# An antibody Fv against the ribosomal silencing factor RsfS

A tryptophan, with its broad aromatic ring, marks the site on the target, the ribosomal silencing factor RsfS from Bacteroidales. It sits on a strand, among hydrophobic and charged side chains and near a helical stretch.

Target sequence: MVVKKIENKLSQIMVEIAIKGMQDKKAKDITTIDLRNVEGSLFDYYVICTGNSPSHVDTISEAVDLEIKKSTGINPKKVEGLQNCQWVLLDYFDVIVHVMLEETRDFYKIEQMWKDAPQKHLENIE

Starting Fv: VH: DVQLQESGPSLVKPSQTLSLTCSVTGDSITIGFWSWIRKFPGNRLEYMGYVEIGGLTGYNPSLKSRISITRDTSKNQYYLDLNSVTTEDTATYYCANLPKDYWGQGTLVTVSA VL: DIVLTQSPATLSVTPGNSVSLSCRASQSISSYLHWYQQKSHESPRLLIKAASTRVSGIPSRFSGSGSGTDFTLSINSVETEDFGMYFCQQSYPFLLTFGGGTKLEIK

A model of the two together, with the target as the first chain:
């Protein structure tokens, strides 16, 4: 299953690139969720982070998009939420990026929905 | 004030597709988890699935081969399609946003020959 | 799937008396258990979220307790408007599931 092994590496690389873009713009509470063993999942990973304002959410979202494009040439299939930046989604097929205001993230608790999947919680940069 | 209202047929024949619309006013469906829940005769509630930002969905595994939940953010509506229905799909169908405690009034759908 | 078992299935009570409704989860759900009331011909209404947090506007006679697998909804001094169905619901993890309900009826 060489093709499947190569695809897994690309997803993992995209997660690391997304994290880099998030960290470069000082996103908080960066969390990855490994969905590869979740039955019926169409995605390999969620990457979730927090911005402290709508403009910060916008800046983080842009940084992730630019970093992935620079490193892989891949554009997102879909970007939603940029109108008000309370919750921005960037859809990279196998990797879904969520950039959220703290209050929105605390309210919806999407990582708790998927707590049975392996999660990695990164320390904030400072 | 936020309101959710289900619309669609009240009678569907076996083997057909049950199609319902949830019209949402007072809040945008762009963010959040917009769900369909049904209540069977005998008061059993079943979570059917949701649609969220980006059109991403999560479905009850027992319905996965038959269910589709979609949305149209320009109309602020989301939809349920349940294929190949049987009499066991007779229930009151609710659209809901559970974190916000938004519920529609519910619509009874009877599946009968 | 997380199975939520509610007991009793029916609870008959004279207004003014106090009752406790039980919900037991098949595995630990921490405190992610929510209580709903549904009266005849109405939509469900959230009473208690996260095991013990009363939703704004819900009378203080309603209270919730428990964590892990065993949860209780208590109603002190039941009033006539309290009769109806009560459901527990868990949000930890997906798939979200409901208990089978307890019918609270006049004795």
């Amino acid at each position: 299953m060489v093709v499947k092994k190569i695809e897994n590496k690309l997803s993992q690389i995209m997660v690391e690139i997304a994290i880099k873009g998030m960290q470069d713009k000082k996103a908080k509470d960066i969390t990855t969720i490994d969905l590869r063993n979740v039955e019926g999942s169409l995605f390999d990973y969620y990457v979730i982070c927090t911005g402290n304002s709508p403009s910060h959410v916008d800046t983080i979202s842009e940084a992730v998009d630019l970093e992935i494009k620079k490193s892989t040439g891949i554009n997102p299939k879909k970007v939603e939420g940029l109108q008000n930046c309370q919750w921005v989604l960037l859809d990279y097929f196998d990797v879904i990026v969520h950039v959220m205001l703290e209050e929105t993230r605390d309210f919806y608790k999407i990582e708790q929905m998927w707590k049975d999947a392996p999660q990695k919680h990164l320390e904030n940069i400072e | 004030d936020v309101q959710l209202q289900e619309s669609g047929p009240s009678l569907v024949k076996p083997s057909q597709t049950l199609s319902l619309t949830c019209s949402v006013t007072g809040d945008s469906i762009t963010i959040g988890f917009w769900s369909w829940i049904r209540k069977f005769p005998g008061n059993r509630l079943e979570y059917m699935g949701y649609v969220e930002i980006g059109g991403l969905t999560g479905y009850n595994p027992s319905l996965k081969s038959r269910i589709s939940i979609t949305r149209d953010t320009s109309k602020n509506q989301y939809y349920l399609d349940l294929n190949s229905v049987t009499t066991e799909d007779t229930a009151t169908y609710y659209c809901a946003n559970l974190p916000k405690d938004y519920w529609g009034q519910g619509t009874l759908v009877t599946v009968s020959a | 799937d997380i199975v939520l078992t509610q007991s009793p299935a029916t609870l008959s009570v004279t207004p003014g008396n106090s009752v406790s409704l039980s919900c037991r989860a098949s595995q630990s759900i921490s405190s992610y258990l929510h209580w709903y009331q549904q009266k005849s011909h109405e939509s469900p209404r959230l009473l208690i979220k996260a095991a013990s947090t009363r939703v704004s506007g819900i009378p203080s006679r309603f209270s919730g307790s428990g964590s892990g697998t065993d949860f209780t909804l208590s109603i002190n001094s039941v009033e006539t408007e309290d009769f109806g169905m009560y459901f527990c619901q868990q949000s930890y993890p997906f798939l979200l599931t409901f208990g089978g309900g307890t019918k609270l009826e006049i004795k």

All structures and binding outcomes here were predicted computationally, and none was measured. Numbering runs sequentially along each chain rather than following an antibody scheme. Binder residues are marked VH or VL, and unmarked residues belong to the target.

At the start, VH covered Trp87 and its surroundings, while VL lay along Gln112 to Lys115. Each variant was built on, and compared with, the best design so far, called the baseline.

## 1. VH Gly32Asn and VL Phe94Thr

Judged against the baseline, VH Gly32Asn with VL Phe94Thr conferred greatly diminished predicted binding. In CDR-L3, VL Phe94 had rested against Met113 and Trp114 and made a backbone-to-backbone hydrogen bond with Met113. In CDR-H1, VH Gly32 had only grazed Trp87 and Tyr108. The variant could not be placed reliably, so either the lost ring or the added side chain may have been responsible.

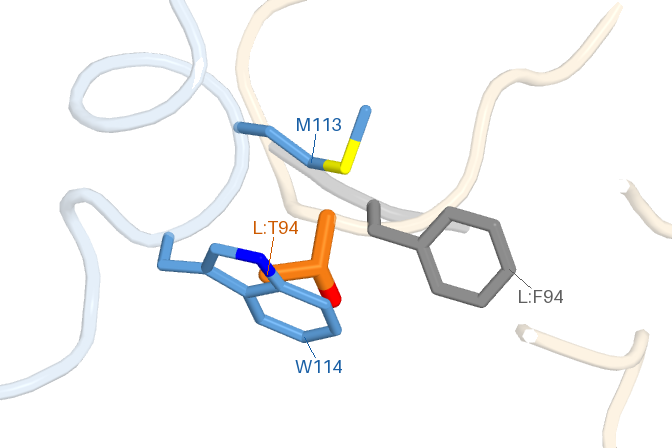
VL Phe94Thr is overlaid on the earlier pose near Met113 and Trp114, with the old side chain gray, the new one orange and target residues blue. Here and below, any dashes link polar atoms that lie close in one sampled model; the text goes by what most predictions agree on, which may be fewer bonds.

## 2. VH Phe33Thr and VL Tyr92Phe

In this binder, VH Phe33Thr with VL Tyr92Phe was predicted to reduce binding sharply, and no dependable pose emerged. VH Phe33 had bridged Trp87, Tyr108 and Met113, a span probably beyond a small threonine. VL Tyr92, which had leaned on Lys115, lost its hydroxyl, and that may also have mattered.

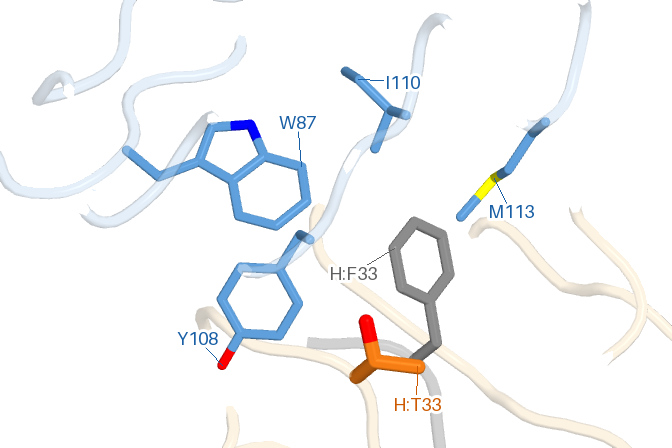
VH Phe33Thr is shown with Trp87, Tyr108, Ile110 and Met113.

## 3. VH Asp101Asn and VL Pro93Lys

The variant carrying VH Asp101Asn and VL Pro93Lys gained predicted affinity and became the baseline. VL Pro93 had touched Lys115, whereas the lysine lay against Asp116 and formed a salt bridge with it. VL Tyr92 also gained a backbone hydrogen bond to Gln112. VH residue 101, in CDR-H3, had no persistent target contact in either form, making the new charge pair the likelier explanation, although it was not tested alone.

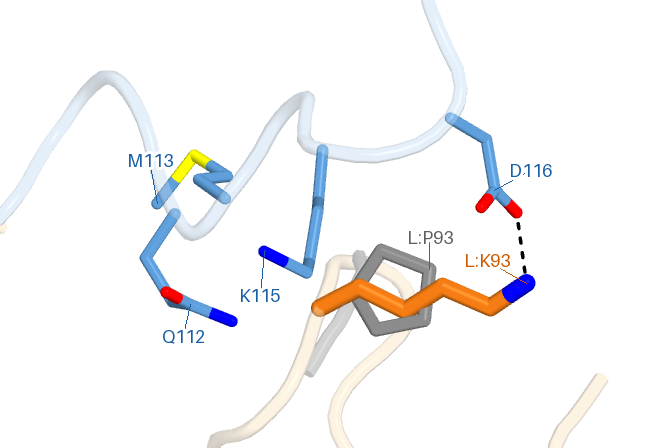
VL Pro93Lys is shown with Gln112, Met113, Lys115 and Asp116.

## 4. VH Ile31Asp and VH Leu56Ile

Compared with the baseline, VH Ile31Asp with VH Leu56Ile conferred improved predicted binding, and both were carried forward. VH Asp31 lay against Trp87, as the isoleucine had. In CDR-H2, VH Ile56 met the same hydrophobic patch as the leucine: Phe43, Leu89 and Ile96. Its different branching may have fitted better, but the unchanged contacts did not explain the gain.

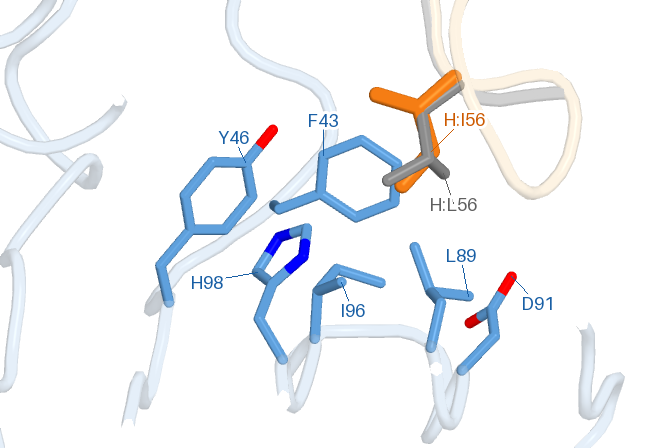
VH Leu56Ile is shown among target residues including Phe43, Leu89 and Ile96.

## 5. VH Thr30Ser and VL Phe94Thr

In this Fv, VH Thr30Ser with VL Phe94Thr greatly reduced modelled binding. VH residue 30 only brushed Glu80 before and after. VL Thr94 touched Met113 and Trp114 but lacked the phenylalanine's backbone hydrogen bond to Met113. Since a side-chain swap leaves the backbone groups intact, the ring may have helped hold the loop in position for that bond.

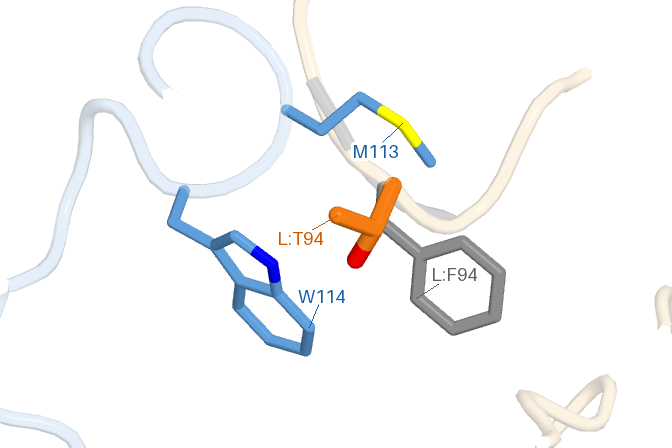
VL Phe94Thr is shown beside Met113 and Trp114.

## 6. VH Asp31Thr and VL Tyr92Glu

The VH Asp31Thr, VL Tyr92Glu variant lost much of its predicted affinity. VH Thr31 stayed against Trp87. VL Glu92 kept the tyrosine's contacts and added a hydrogen bond to Gln112 and a salt bridge with Lys115, while VL Phe94 gained contact with Met113. These additions did not account for the loss. Polar groups must shed water to pair up, so extra bonds need not be a net benefit.

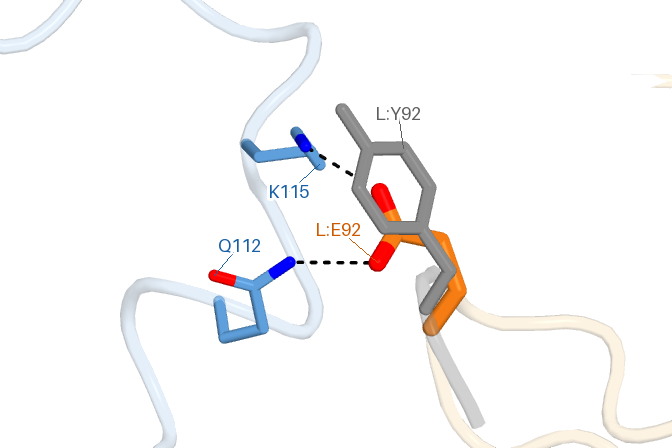
VL Tyr92Glu is shown with Gln112 and Lys115.

## 7. VH Gly54Asp and VL Tyr92Asn

Judged against the baseline, VH Gly54Asp with VL Tyr92Asn conferred far weaker predicted binding and left the pose uncertain. The backbone of VH Gly54 had hydrogen-bonded to Lys78 and Glu80, an approach that may leave no room for a side chain. The VL mutation also removed the ring that had rested on Lys115.

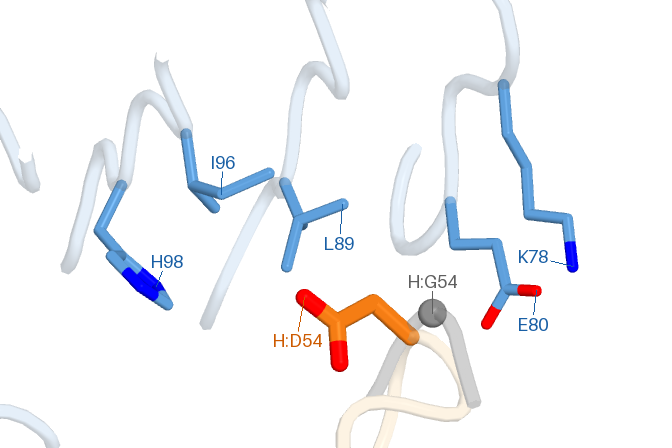
VH Gly54Asp is overlaid on the earlier pose near Lys78, Glu80 and Leu89.

## 8. VH Pro99His and VL Leu96Tyr

In this binder, VH Pro99His with VL Leu96Tyr boosted predicted binding, making a new baseline. In CDR-H3, VH His99 kept the proline's contacts with Phe107 and Tyr108 and added a hydrogen bond to the Tyr108 backbone. VL Tyr96 reached Met113, where the leucine had made no lasting contact.

Nearby, VH Phe33 gained Ile110 and VL Phe94 gained side-chain contact with Met113, although VH Gly54 lost its bond to Lys78. Aromatic rings pair well with methionine, and fuller packing around the helical stretch plausibly helped, but neither mutation could be credited alone.

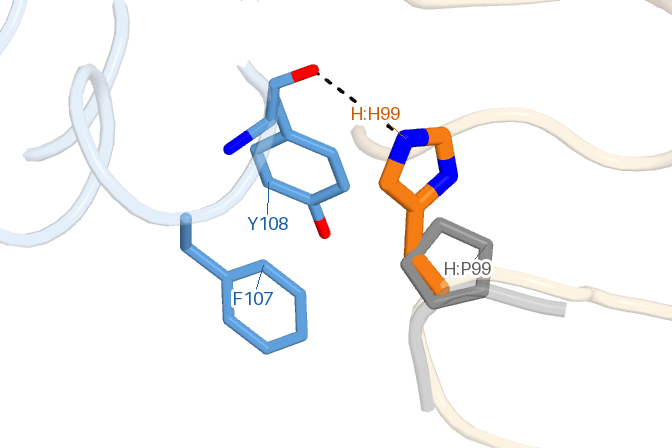
VH Pro99His is shown with Phe107 and Tyr108.

## 9. VH Asp31Asn and VH Phe33Thr

The variant with VH Asp31Asn and VH Phe33Thr lost predicted affinity heavily. VH Asp31 had touched Trp87, and VH Phe33 had spanned Trp87, Tyr108, Ile110 and Met113. Their replacements merely skimmed Tyr108. As in variant 2, the missing ring was a likely cause.

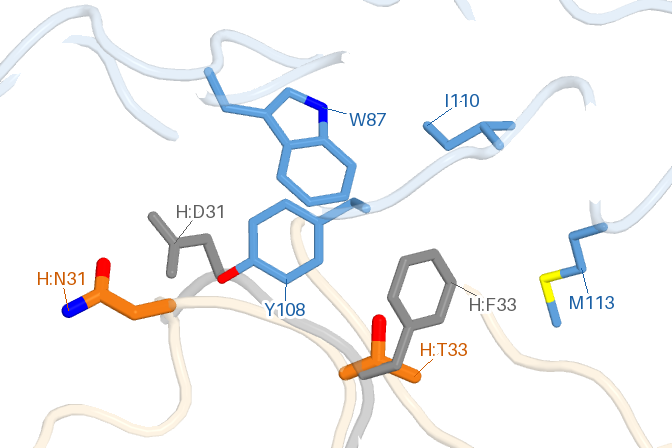
VH Phe33Thr and VH Asp31Asn are shown with Trp87, Tyr108, Ile110 and Met113.

## 10. VH Asp31Tyr and VH Gly54His

Relative to the baseline, VH Asp31Tyr with VH Gly54His conferred much poorer predicted binding, with no trustworthy placement. One ring replaced the aspartate beside Trp87, and another replaced the glycine whose backbone had bonded to Glu80. Crowding at VH position 54 would agree with variant 7, though the tyrosine could have contributed.

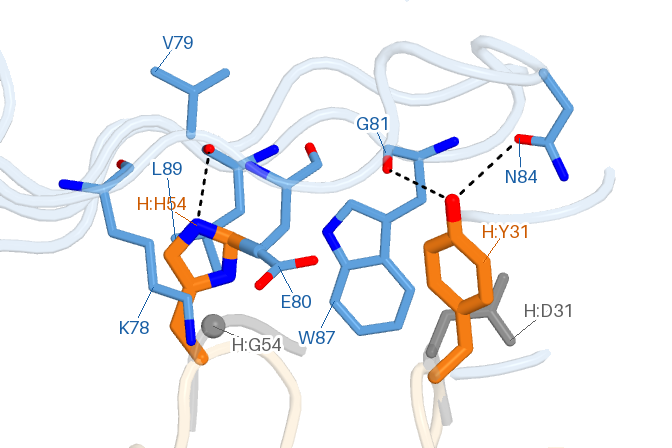
VH Gly54His and VH Asp31Tyr are shown near Lys78, Glu80, Trp87 and Leu89.

## 11. VH Asp31Asn and VH Gly32Lys

In this Fv, VH Asp31Asn with VH Gly32Lys steeply reduced computed binding. VH Asn31 traded packing against Trp87 for hydrogen bonds, from its own backbone to Glu80 and to the backbone of Trp87. VH Lys32 only grazed Tyr108, whereas the glycine had also brushed Trp87. VH Phe33 lost Ile110 and VH His99 lost its bond to Tyr108, suggesting that a reshaped CDR-H1 had disturbed its neighbors.

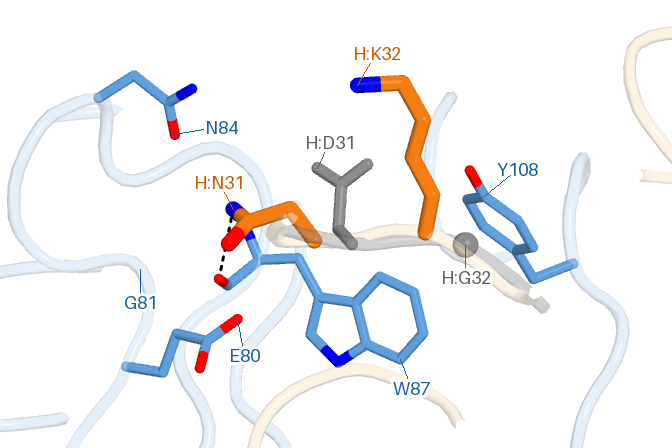
VH Asp31Asn and VH Gly32Lys are shown near Glu80, Trp87 and Tyr108.

## 12. VH Asp31Phe and VH Asn101Asp

The VH Asp31Phe, VH Asn101Asp variant roughly kept its predicted affinity, and the baseline stood. VH Phe31 retained contact with Trp87 and added Gly81, while VH residue 101 again had no persistent target contact. Unless the mutations offset each other, VH position 31 could accept a ring without benefiting from it.

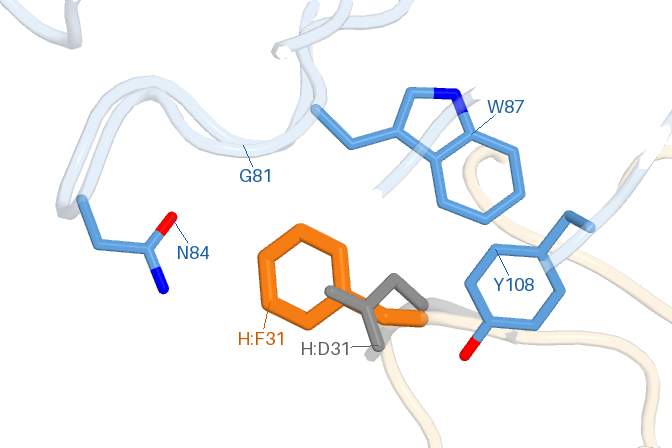
VH Asp31Phe is shown with Gly81, Asn84, Trp87 and Tyr108.

## 13. VH Gly32Ile and VL Lys93Tyr

Judged against the baseline, VH Gly32Ile with VL Lys93Tyr conferred severely diminished predicted binding, and the complex could not be modelled with confidence. An uncharged tyrosine could not reproduce the salt bridge from VL Lys93 to Asp116. Meanwhile, isoleucine put bulk beside Trp87 and Tyr108, where variants 1 and 11 had also hinted that the loop needed glycine's small size or flexibility.

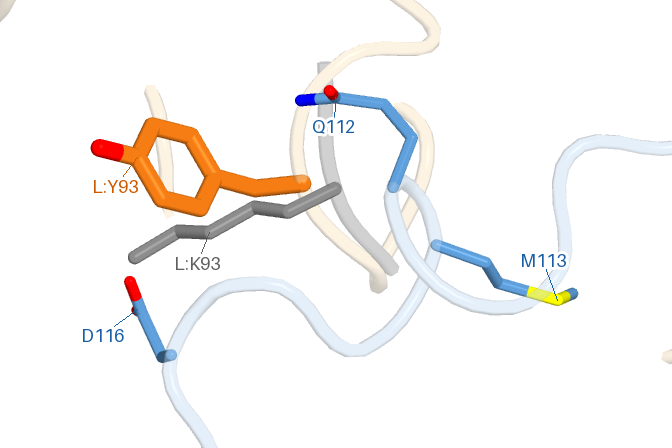
VL Lys93Tyr is overlaid on the earlier pose near Gln112, Met113 and Asp116.

## 14. VH Gly54Arg and VH His99Lys

In this binder, VH Gly54Arg with VH His99Lys was predicted to reduce binding drastically, leaving no reliable pose. Arginine might seem a natural partner for Glu80, but acidic, aromatic and basic replacements of VH Gly54 had now all accompanied large losses, pointing to space or backbone shape rather than charge. The lysine also removed the VH His99 ring from Phe107 and Tyr108.

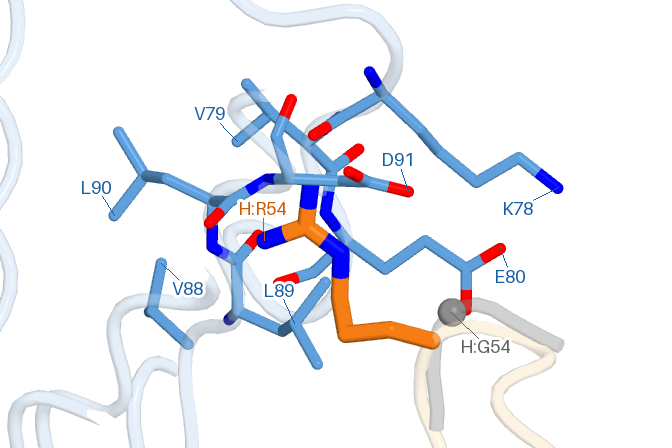
VH Gly54Arg is overlaid on the earlier pose near Lys78, Glu80, Leu89 and Asp91.

## 15. VH Phe33Pro and VH Ile53Leu

The variant bearing VH Phe33Pro and VH Ile53Leu lost predicted affinity. VH Leu53 preserved the isoleucine's contacts with Glu80, Trp87 and Leu89, but VH Pro33 kept only Tyr108, giving up Trp87, Ile110 and Met113. VH Asp31 exchanged its Trp87 contact for a hydrogen bond to Tyr108, VH Ile56 gained Leu89, and VH Glu52 lost a hydrogen bond to Tyr46. The lost aromatic packing again seemed the likelier cause.

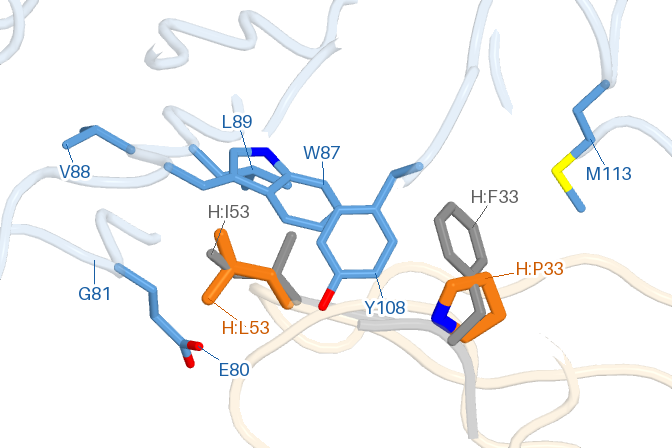
VH Ile53Leu and VH Phe33Pro are shown near Glu80, Trp87, Leu89, Tyr108 and Met113.

## 16. VL Tyr92Trp and VL Phe94Leu

Set against the baseline, VL Tyr92Trp with VL Phe94Leu conferred far weaker predicted binding. VL Trp92 kept the tyrosine's contacts and added packing against Gln112. VL Leu94 still touched Met113 but lost both Trp114 and the backbone hydrogen bond, suggesting that hydrophobicity alone could not replace the ring.

The effects spread across the interface. VH Phe33 lost Ile110, VH Tyr50 lost Met113 and VH Glu52 lost its bond to Tyr46, while VH Gly54 regained its bond to Lys78 and VH His99 reached Met113.

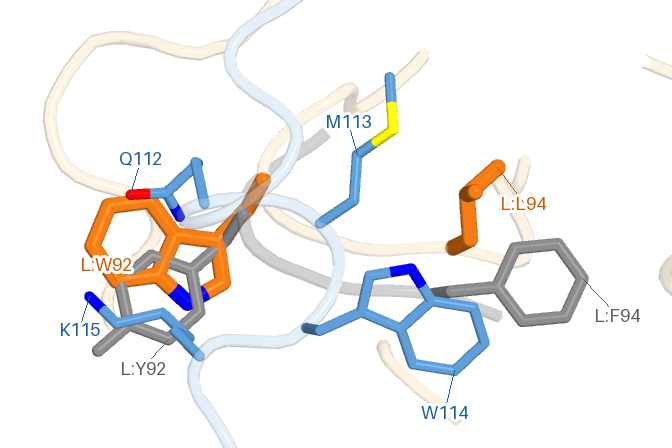
VL Tyr92Trp and VL Phe94Leu are shown with Gln112, Met113, Trp114 and Lys115.

## 17. VH Tyr50Pro and VL Tyr92Phe

In this Fv, VH Tyr50Pro with VL Tyr92Phe greatly reduced predicted binding, and the pose was unresolved. Proline removed a ring that had lain against Met113 and may have distorted the backbone at the start of CDR-H2. VL Tyr92 had contacted Gln112 and Lys115, but the cost of losing its hydroxyl could not be separated out.

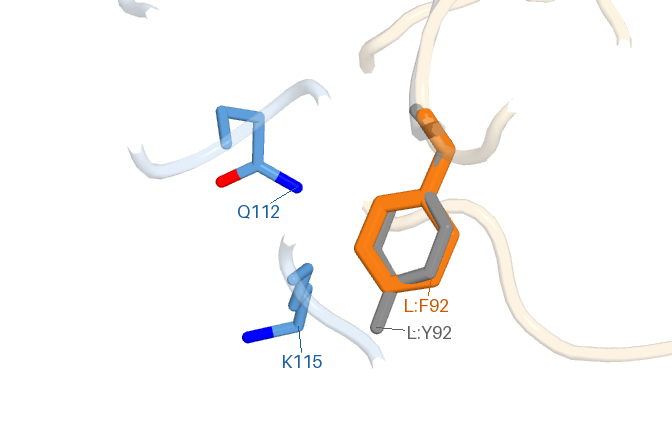
VL Tyr92Phe is overlaid on the earlier pose beside Gln112 and Lys115.

## The best design and what the target favors

Variant 8 was the best design, with a confidently modelled interface and far better predicted binding than the start. It carried VH Ile31Asp, VH Leu56Ile, VH Pro99His, VH Asp101Asn, VL Pro93Lys and VL Leu96Tyr.

Final Fv: VH: DVQLQESGPSLVKPSQTLSLTCSVTGDSITDGFWSWIRKFPGNRLEYMGYVEIGGITGYNPSLKSRISITRDTSKNQYYLDLNSVTTEDTATYYCANLHKNYWGQGTLVTVSA VL: DIVLTQSPATLSVTPGNSVSLSCRASQSISSYLHWYQQKSHESPRLLIKAASTRVSGIPSRFSGSGSGTDFTLSINSVETEDFGMYFCQQSYKFLYTFGGGTKLEIK

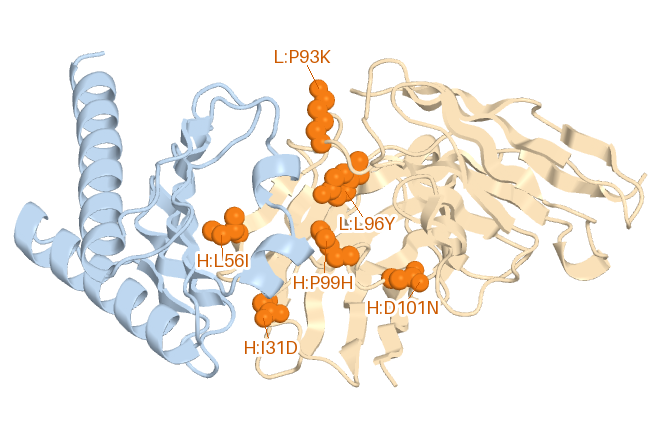
The final complex is shown with the target pale blue, the binder pale orange and side chains that differ from the start as orange spheres.

The predictions favor an aromatic enclosure for Met113, built from VH Phe33, VH Tyr50, VL Phe94 and VL Tyr96. VH Phe33 also links Trp87 to Tyr108 and Ile110, while VL Phe94 adds Trp114 and a backbone hydrogen bond. Beside Phe107 and Tyr108, they favor a ring that can hydrogen-bond, as VH His99 does. Branched hydrophobic side chains at VH positions 53 and 56 suit the patch of Phe43, Leu89 and Ile96 and neighboring Trp87.

Around this core, the modelled interface pairs positive charges with target acids: VL Lys93 with Asp116, and the framework residues VH Lys64 and VH Arg71 with Glu39 and Glu80. VL Tyr32 and the VL Tyr92 backbone hydrogen-bond to Gln112.

Because mutations came in pairs, each preference remains an inference. The predictions argue against adding side chains at VH Gly32 or VH Gly54, replacing VL Tyr92, or removing the charge at VL Lys93. Most of all, they disfavor giving up the rings around Met113.